Client: What makes this target site chemically awkward for a binder?

Consultant: It mixes grease with charge. The target is Cytotoxin, from Selenomonadales. Its helices offer Ile11, Leu14, Val18, Ile25, Val28 and Leu32, which call for nonpolar partners. Set among them are Arg15, Arg33, Glu26, Glu29 and Glu36, whose charges need matching or avoiding, and a nearby strand adds Ile4, Ser5 and Arg6. The binder is a nanobody, a single antibody domain that makes contact mainly through its CDR loops. Every structure and binding effect discussed here is a computed prediction, not a measurement.

Client: These are the two chains, each numbered sequentially from its first residue.

Target: MPKISRSDKFIKELRKLVGKGVLTIEQVEKFLRLIEENPRHPSLRIKKIQGTADIFEASVNMSVRVSFQYIKPDTVYLRNIGEHDMTLKRP
Starting binder: EVQLVESGGGLVQPGGSLRLSCVGSGRTSSILYMGWYRQAPGQEPEFLARILLGVFPEYADSVKGRFTISRDLAKSTVYLQMDYLKPEDTAVYYCNAELIRRGEEAWGQGTQVTVSS

This is the structural model for those sequences.
């Protein structure tokens, strides 16, 4: 099972999204559980972000995405969380 | 509102272990951190541990390696496993939740831990 780490920026962005009402803490917790236990689950819709060498995107809900990297040997590093277009522009 | 209820405190001999539990109820979807503090008589409260989003633990230096925080993802429950207990760990232990809105938090009523021969 992967280790999960996160940027400080990820936490700041998460607070803003919850304050806007487009994300709940429960949704993030369920997302993190999927990353740990079933990272190939189709609802995550993992794909590489075009224009990057090693940054990927996953879905938290219909409008909110997380950008992340795989860090050897076993870590998923969460970079940003945002509404769909934000994570593509600022991976 | 969020309500927190602690359990698992008691009397234990030096070198022993206890596991504290904290069950949250109410608007638990607003909880960003759950964690633990303790307070001995006549002293300021001391931060021990907290867990962000159920997966990112943080510990005070005084308890690293002896205390472990974890969360039951199916329940709004956080645990504090306390190993190698010492007499100086004697205190009332409080569960705390930090909410997504800054400055908002909830506290449990506390559970007594006494480490004594």

Client: The starting binder is the first baseline. Does p.Leu53Trp + p.Val55Leu, both in CDR2, make it a weaker binder of the target?

Consultant: Yes, weaker by prediction, so the baseline stays. Binder Leu53 originally packs against target Leu14, Ile25, Val28 and Leu32, while Val55 touches Leu32. In the variant, neither new side chain is placed with confidence. Tryptophan may simply be too bulky for the space leucine fills, but the mutations come as a pair, so neither can be blamed alone.

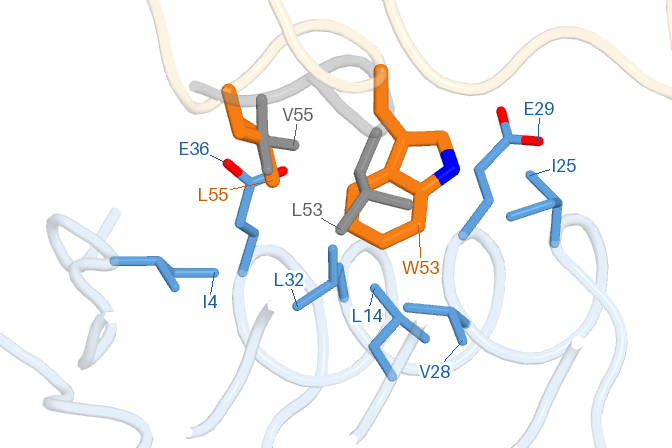
Close-up of p.Leu53Trp + p.Val55Leu, with old side chains gray, new ones orange and target residues blue, including Leu14, Ile25, Val28 and Leu32. These views use one predicted model apiece and draw its polar contacts as dashes; the discussion ignores those that don't recur across predictions.

Client: I'm deciding whether to order the p.Val55Phe variant, a single CDR2 mutation. Does it bind the target better or worse than the baseline?

Consultant: Better; predicted binding improves by a large margin, and this variant becomes the baseline. Valine reaches only target Leu32. Phenylalanine lies against Ile4, Glu29, Leu32, Arg33 and Glu36, and the backbone of neighboring binder Gly54 gains a hydrogen bond to Glu29. The likely reason is size: a large aromatic ring covers much more of this surface than valine can.

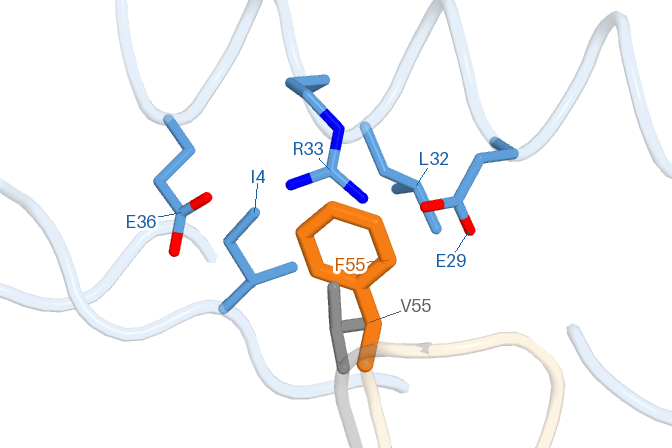
Close-up of p.Val55Phe with target residues Ile4, Glu29, Leu32, Arg33 and Glu36.

Client: Evaluate p.Leu32Asn, in CDR1 of the new baseline: better binder, worse binder, or equivalent?

Consultant: Worse binder, with a large predicted loss; the baseline is kept. Binder Leu32 rests against target Arg15, whereas the position of asparagine's side chain can't be predicted confidently. Asparagine is polar and offers little nonpolar surface, which probably costs the variant its hold here.

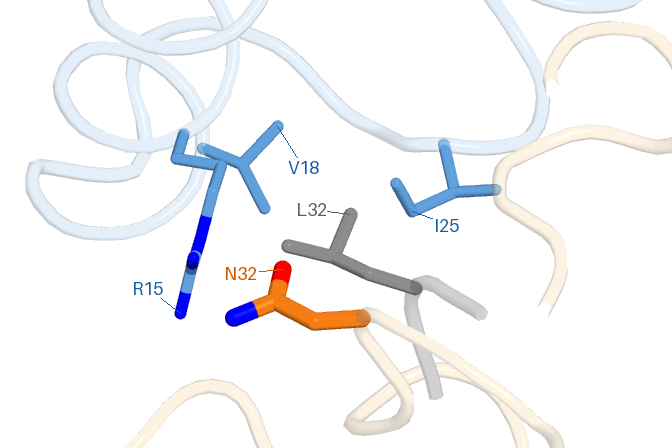
Close-up of p.Leu32Asn with target residues Arg15, Val18 and Ile25.

Client: Sort p.Gly54Tyr, in CDR2, into one of three bins: stronger binder, weaker binder, or no change.

Consultant: Weaker binder, according to the prediction, so the baseline doesn't move. Gly54 has no side chain, but its backbone hydrogen-bonds to target Glu29. With tyrosine that bond is gone and only a marginal contact with Glu29 remains. Neighboring Phe55 also loses its contact with Glu29. A side chain this large seems to be too much for the position.

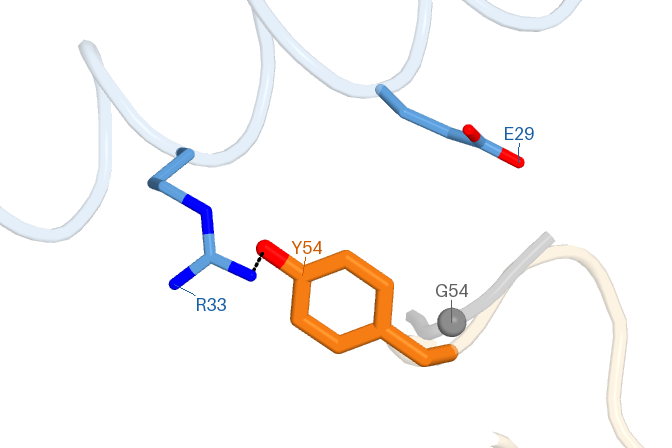
Close-up of p.Gly54Tyr with target residues Glu29 and Arg33.

Client: Does p.Tyr33Phe, in CDR1, favor binding or disfavor it? The mutation removes only a hydroxyl group.

Consultant: It disfavors binding in the prediction, and the baseline stands. The local contacts would suggest otherwise. Tyr33 makes only slight contact with target Ile11 and Arg15, while phenylalanine packs against both, and binder Glu98 gains a salt bridge with Arg15. Against that, binder Leu52 loses Ile11, Phe55 loses Glu29, and the Gly54 backbone bond disappears. Contacts are both won and lost, so they don't clearly explain the result.

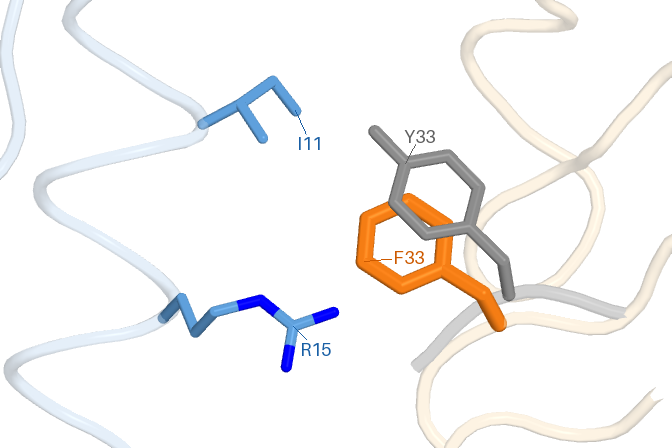
Close-up of p.Tyr33Phe with target residues Ile11 and Arg15.

Client: Does p.Phe56Ile, in CDR2, make the baseline a weaker binder of the target?

Consultant: No, predicted binding is about unchanged, and the baseline is retained. Phe56 covers target Ile4, Ser5, Arg6 and Leu32; isoleucine keeps Ile4 and Arg6. Elsewhere, binder Leu53 picks up Glu29 and Leu32, while the Gly54 backbone bond and two contacts of framework residue Leu73 are lost. Isoleucine is also nonpolar, which may be why it serves about as well at this edge of the site.

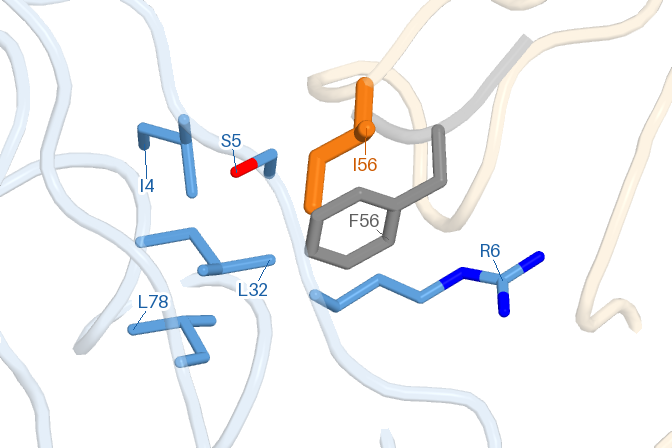
Close-up of p.Phe56Ile with target residues Ile4, Ser5, Arg6, Leu32 and Leu78.

Client: I'm considering ordering p.Gly54Asn, again in CDR2. Does it bind better or worse than the baseline?

Consultant: Worse; predicted binding drops, and the baseline remains. As with tyrosine, the backbone hydrogen bond from position 54 to target Glu29 is lost and only a faint contact survives. Phe55 also gives up Glu36. Asparagine is much smaller than tyrosine and polar, so polarity alone doesn't rescue this position; even a medium-sized side chain may disturb the loop.

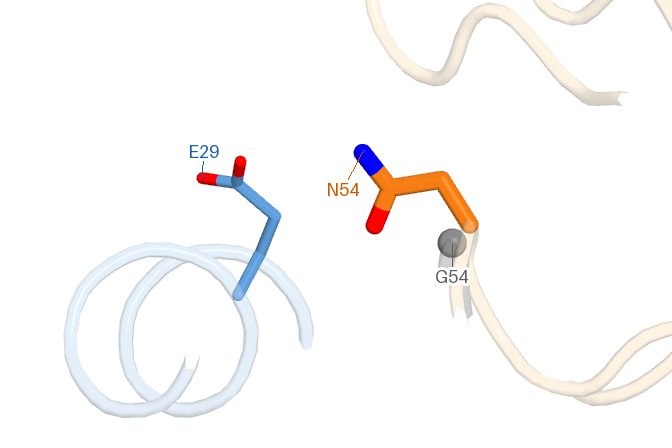
Close-up of p.Gly54Asn with target residue Glu29.

Client: Evaluate p.Ile100Gln, in CDR3: better binder, worse binder, or equivalent?

Consultant: Worse binder, the prediction says, so the baseline holds. Ile100 packs against target Val18, and its backbone hydrogen-bonds to Arg15. Glutamine still touches Val18, but the backbone bond is missing, and Phe55 loses its contacts with Glu29 and Glu36. A polar side chain is probably a poorer match for nonpolar Val18 than isoleucine is.

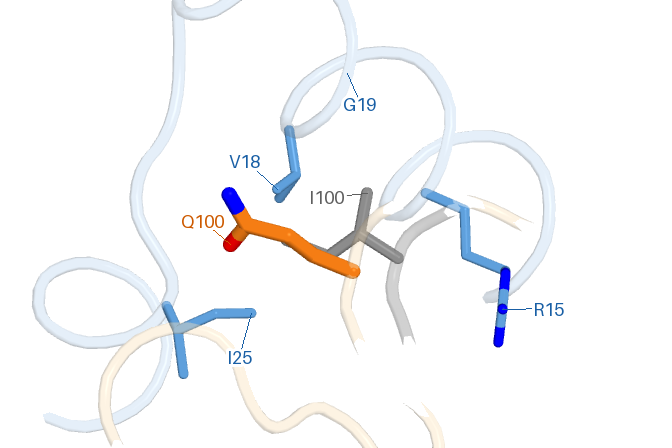
Close-up of p.Ile100Gln with target residues Arg15, Val18, Gly19 and Ile25.

Client: Sort p.Leu52Trp + p.Leu53Val, neighbors in CDR2, into a bin: stronger binder, weaker binder, or no change.

Consultant: Weaker binder, with a large predicted drop; the baseline is unchanged. The direct contacts look healthy. Trp52 still packs against target Ile11, as Leu52 does, and Val53 keeps Ile25 and Val28 while adding Leu14. The visible losses lie nearby: the Gly54 backbone bond to Glu29, Phe55 against Glu29, and Phe56 against Ser5. Swapping the sizes of two adjacent side chains may shift the loop, but the pair can't be separated.

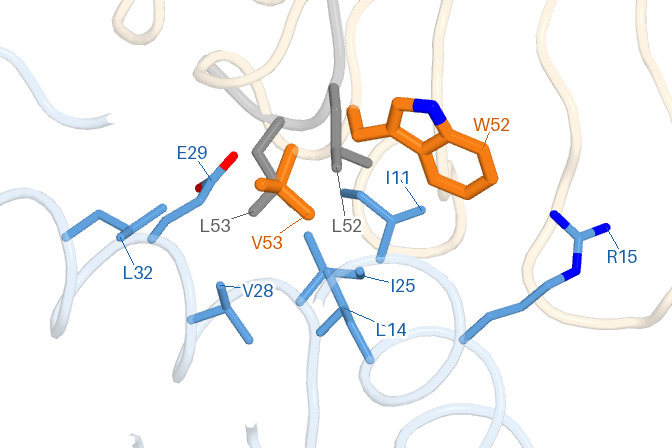
Close-up of p.Leu52Trp + p.Leu53Val with target residues Ile11, Leu14, Ile25, Val28 and Leu32.

Client: Does p.Phe55His favor binding or disfavor it? That replaces the phenylalanine brought in earlier with a smaller, more polar ring.

Consultant: It disfavors binding, by prediction, and the baseline keeps Phe55. Histidine forms hydrogen bonds to target Glu29 and Glu36 and still packs against Leu32, but its packing on Ile4 and Arg33 is gone. The new polar contacts apparently don't repay the lost nonpolar coverage.

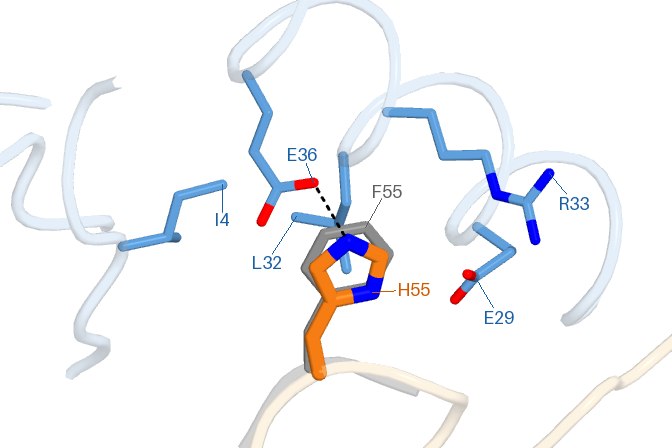
Close-up of p.Phe55His with target residues Ile4, Glu29, Leu32, Arg33 and Glu36.

Client: Does p.Phe55Gly, at the same position, make the baseline a weaker binder?

Consultant: Yes, much weaker in the prediction, so it isn't carried forward. Phe55 touches target Ile4, Glu29, Leu32, Arg33 and Glu36. Glycine has no side chain to replace any of that, and the model gives no trustworthy placement for the variant at this position. Losing the whole ring is the simplest explanation.

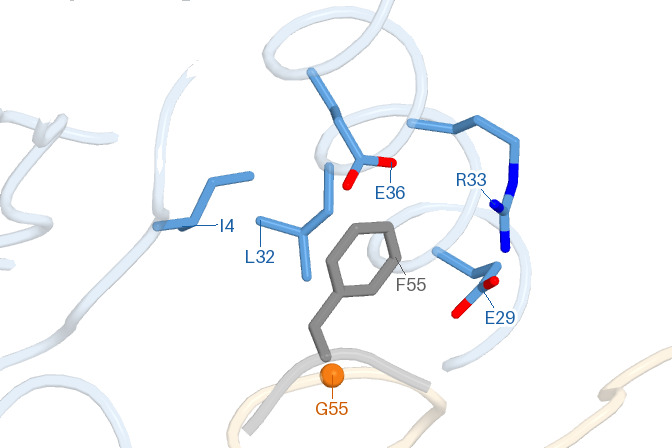
Close-up of p.Phe55Gly, with the variant laid onto the earlier design's pose, and target residues Ile4, Glu29, Leu32, Arg33 and Glu36.

Client: I might order p.Leu32Gln + p.Phe55Tyr, which joins a CDR1 mutation to a CDR2 one. Better or worse than the baseline?

Consultant: Worse; predicted binding falls sharply, and the baseline stays put. Gln32 trades target Arg15 for Ile25. Tyr55 keeps Ile4 and Leu32 and hydrogen-bonds to Glu36, but no longer packs on Glu29 or Arg33. Binder Tyr33 gains Arg15, while the Gly54 backbone bond is lost. A polar residue at 32 is a plausible culprit, as asparagine there also does badly, but this variant doesn't isolate it from the tyrosine.

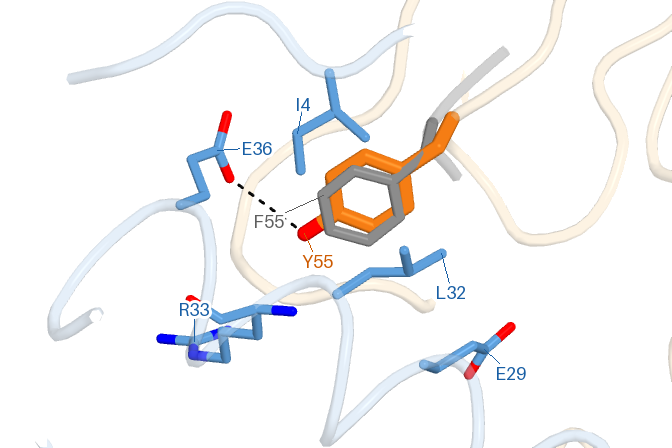
Close-up of p.Phe55Tyr with target residues Ile4, Glu29, Leu32, Arg33 and Glu36.

Client: Evaluate p.Ser29Ile + p.Leu53Glu, in CDR1 and CDR2: better binder, worse binder, or equivalent?

Consultant: Worse binder, with a large predicted loss, and the baseline is kept. Ser29 makes only marginal contact with target Ile25 and Glu26, whereas Leu53 packs against Ile25 and Val28. Neither replacement is confidently placed. A negative charge facing nonpolar residues is a likely problem, though the two mutations arrive together and their shares remain unknown.

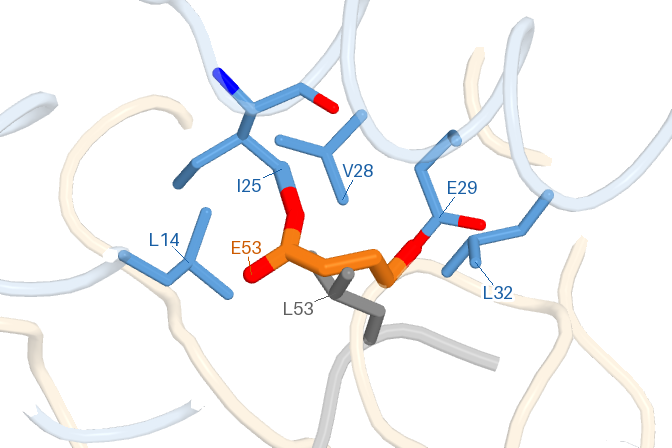
Close-up of p.Leu53Glu with target residues Leu14, Ile25, Val28, Glu29 and Leu32.

Client: Sort p.Leu99Glu, in CDR3, into one of the bins: stronger binder, weaker binder, or no change.

Consultant: No change to speak of in predicted binding, so the baseline continues. The backbone of Leu99 hydrogen-bonds to target Arg15; with glutamate that bond is lost and only a slight contact remains. The Gly54 backbone bond to Glu29 goes too. The side chain at 99 seems to matter little, and losing those two bonds in the model needn't mean weaker predicted binding.

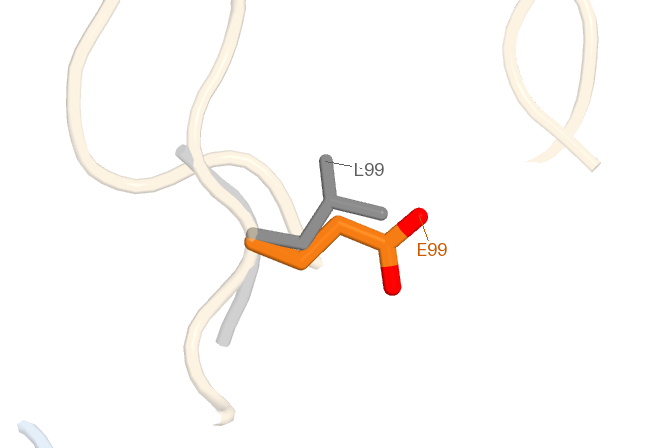
Close-up of p.Leu99Glu, where no target residue is close enough to be drawn.

Client: Does p.Leu32Phe + p.Arg102Pro, in CDR1 and CDR3, favor binding or disfavor it?

Consultant: It favors binding, with a large predicted gain, and becomes the new baseline. Leu32 meets only target Arg15, while Phe32 packs against Ile11, Leu14, Arg15 and Ile25. Arg102 sits near Arg15 with the same positive charge; proline removes that charge and makes only slight contact. Wider nonpolar coverage and relief of repulsion could both help, but nothing here divides the credit.

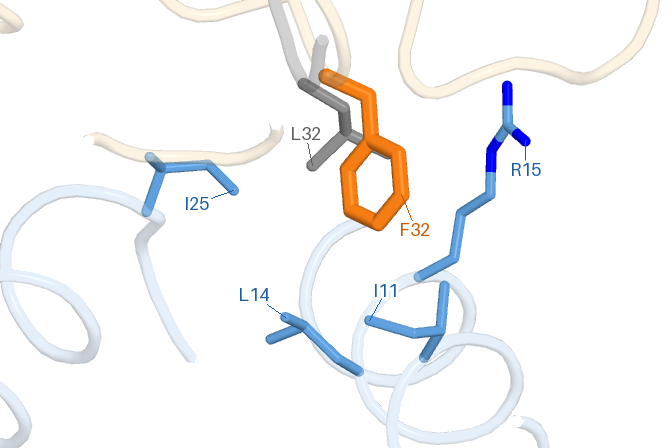
Close-up of p.Leu32Phe with target residues Ile11, Leu14, Arg15 and Ile25.

Client: Does p.Gly54Ser, in CDR2, make this latest baseline a weaker binder?

Consultant: No, a stronger one by prediction, and it replaces the baseline. The backbone hydrogen bond from position 54 to target Glu29 survives, and serine's side chain adds hydrogen bonds to Glu29 and Arg33. Serine is probably small enough to leave the loop alone while still offering a polar group, unlike the larger asparagine and tyrosine.

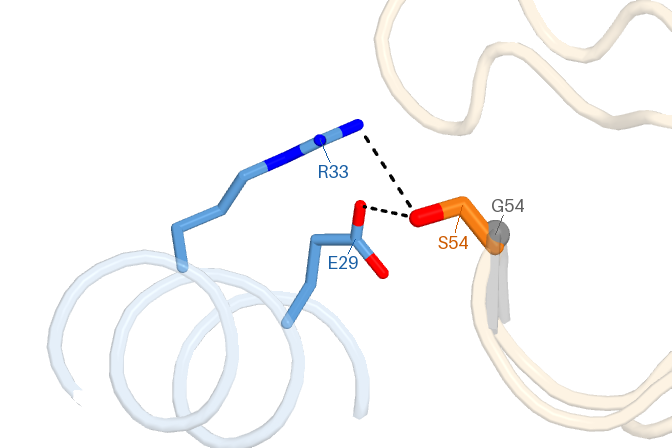
Close-up of p.Gly54Ser with target residues Glu29 and Arg33.

Client: Which design is the overall best, then?

Consultant: That last variant. It carries p.Leu32Phe, p.Gly54Ser, p.Val55Phe and p.Arg102Pro, and is predicted to bind far better than the starting binder.

Final binder: EVQLVESGGGLVQPGGSLRLSCVGSGRTSSIFYMGWYRQAPGQEPEFLARILLSFFPEYADSVKGRFTISRDLAKSTVYLQMDYLKPEDTAVYYCNAELIRPGEEAWGQGTQVTVSS

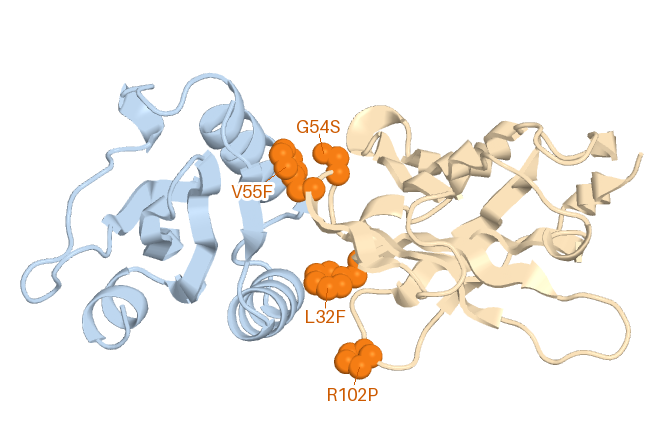
The whole final complex, with the target pale blue, the binder pale orange and the side chains that differ from the start shown as orange spheres.

Client: What does this target want from a binder?

Consultant: Above all, the predictions favor a large nonpolar aromatic at binder position 55, lying across target Ile4, Leu32 and the charged residues around them. Phenylalanine beats valine, histidine and glycine there; tyrosine was seen only alongside another mutation. Position 32 appears to want a nonpolar side chain too. Asparagine is poor, and phenylalanine looks promising beside Ile11, Leu14 and Ile25, though its gain is shared with the loss of Arg102. Avoiding positive charge near target Arg15 is sensible, but not proven separately.

Position 54 favors something very small: serine over glycine, and glycine over asparagine or tyrosine. At 53, leucine suits Ile25 and Val28; tryptophan, valine and glutamate all appear in losing pairs, so the warning against them is tentative. Isoleucine is preferred to glutamine at 100, near Val18, and tyrosine to phenylalanine at 33, for reasons the contacts leave unclear. Positions 56 and 99 tolerate the one change tried at each. The broad lesson is to cover the greasy helix surface first, then add small polar groups where they can reach Glu29 and Arg33 without costing that coverage.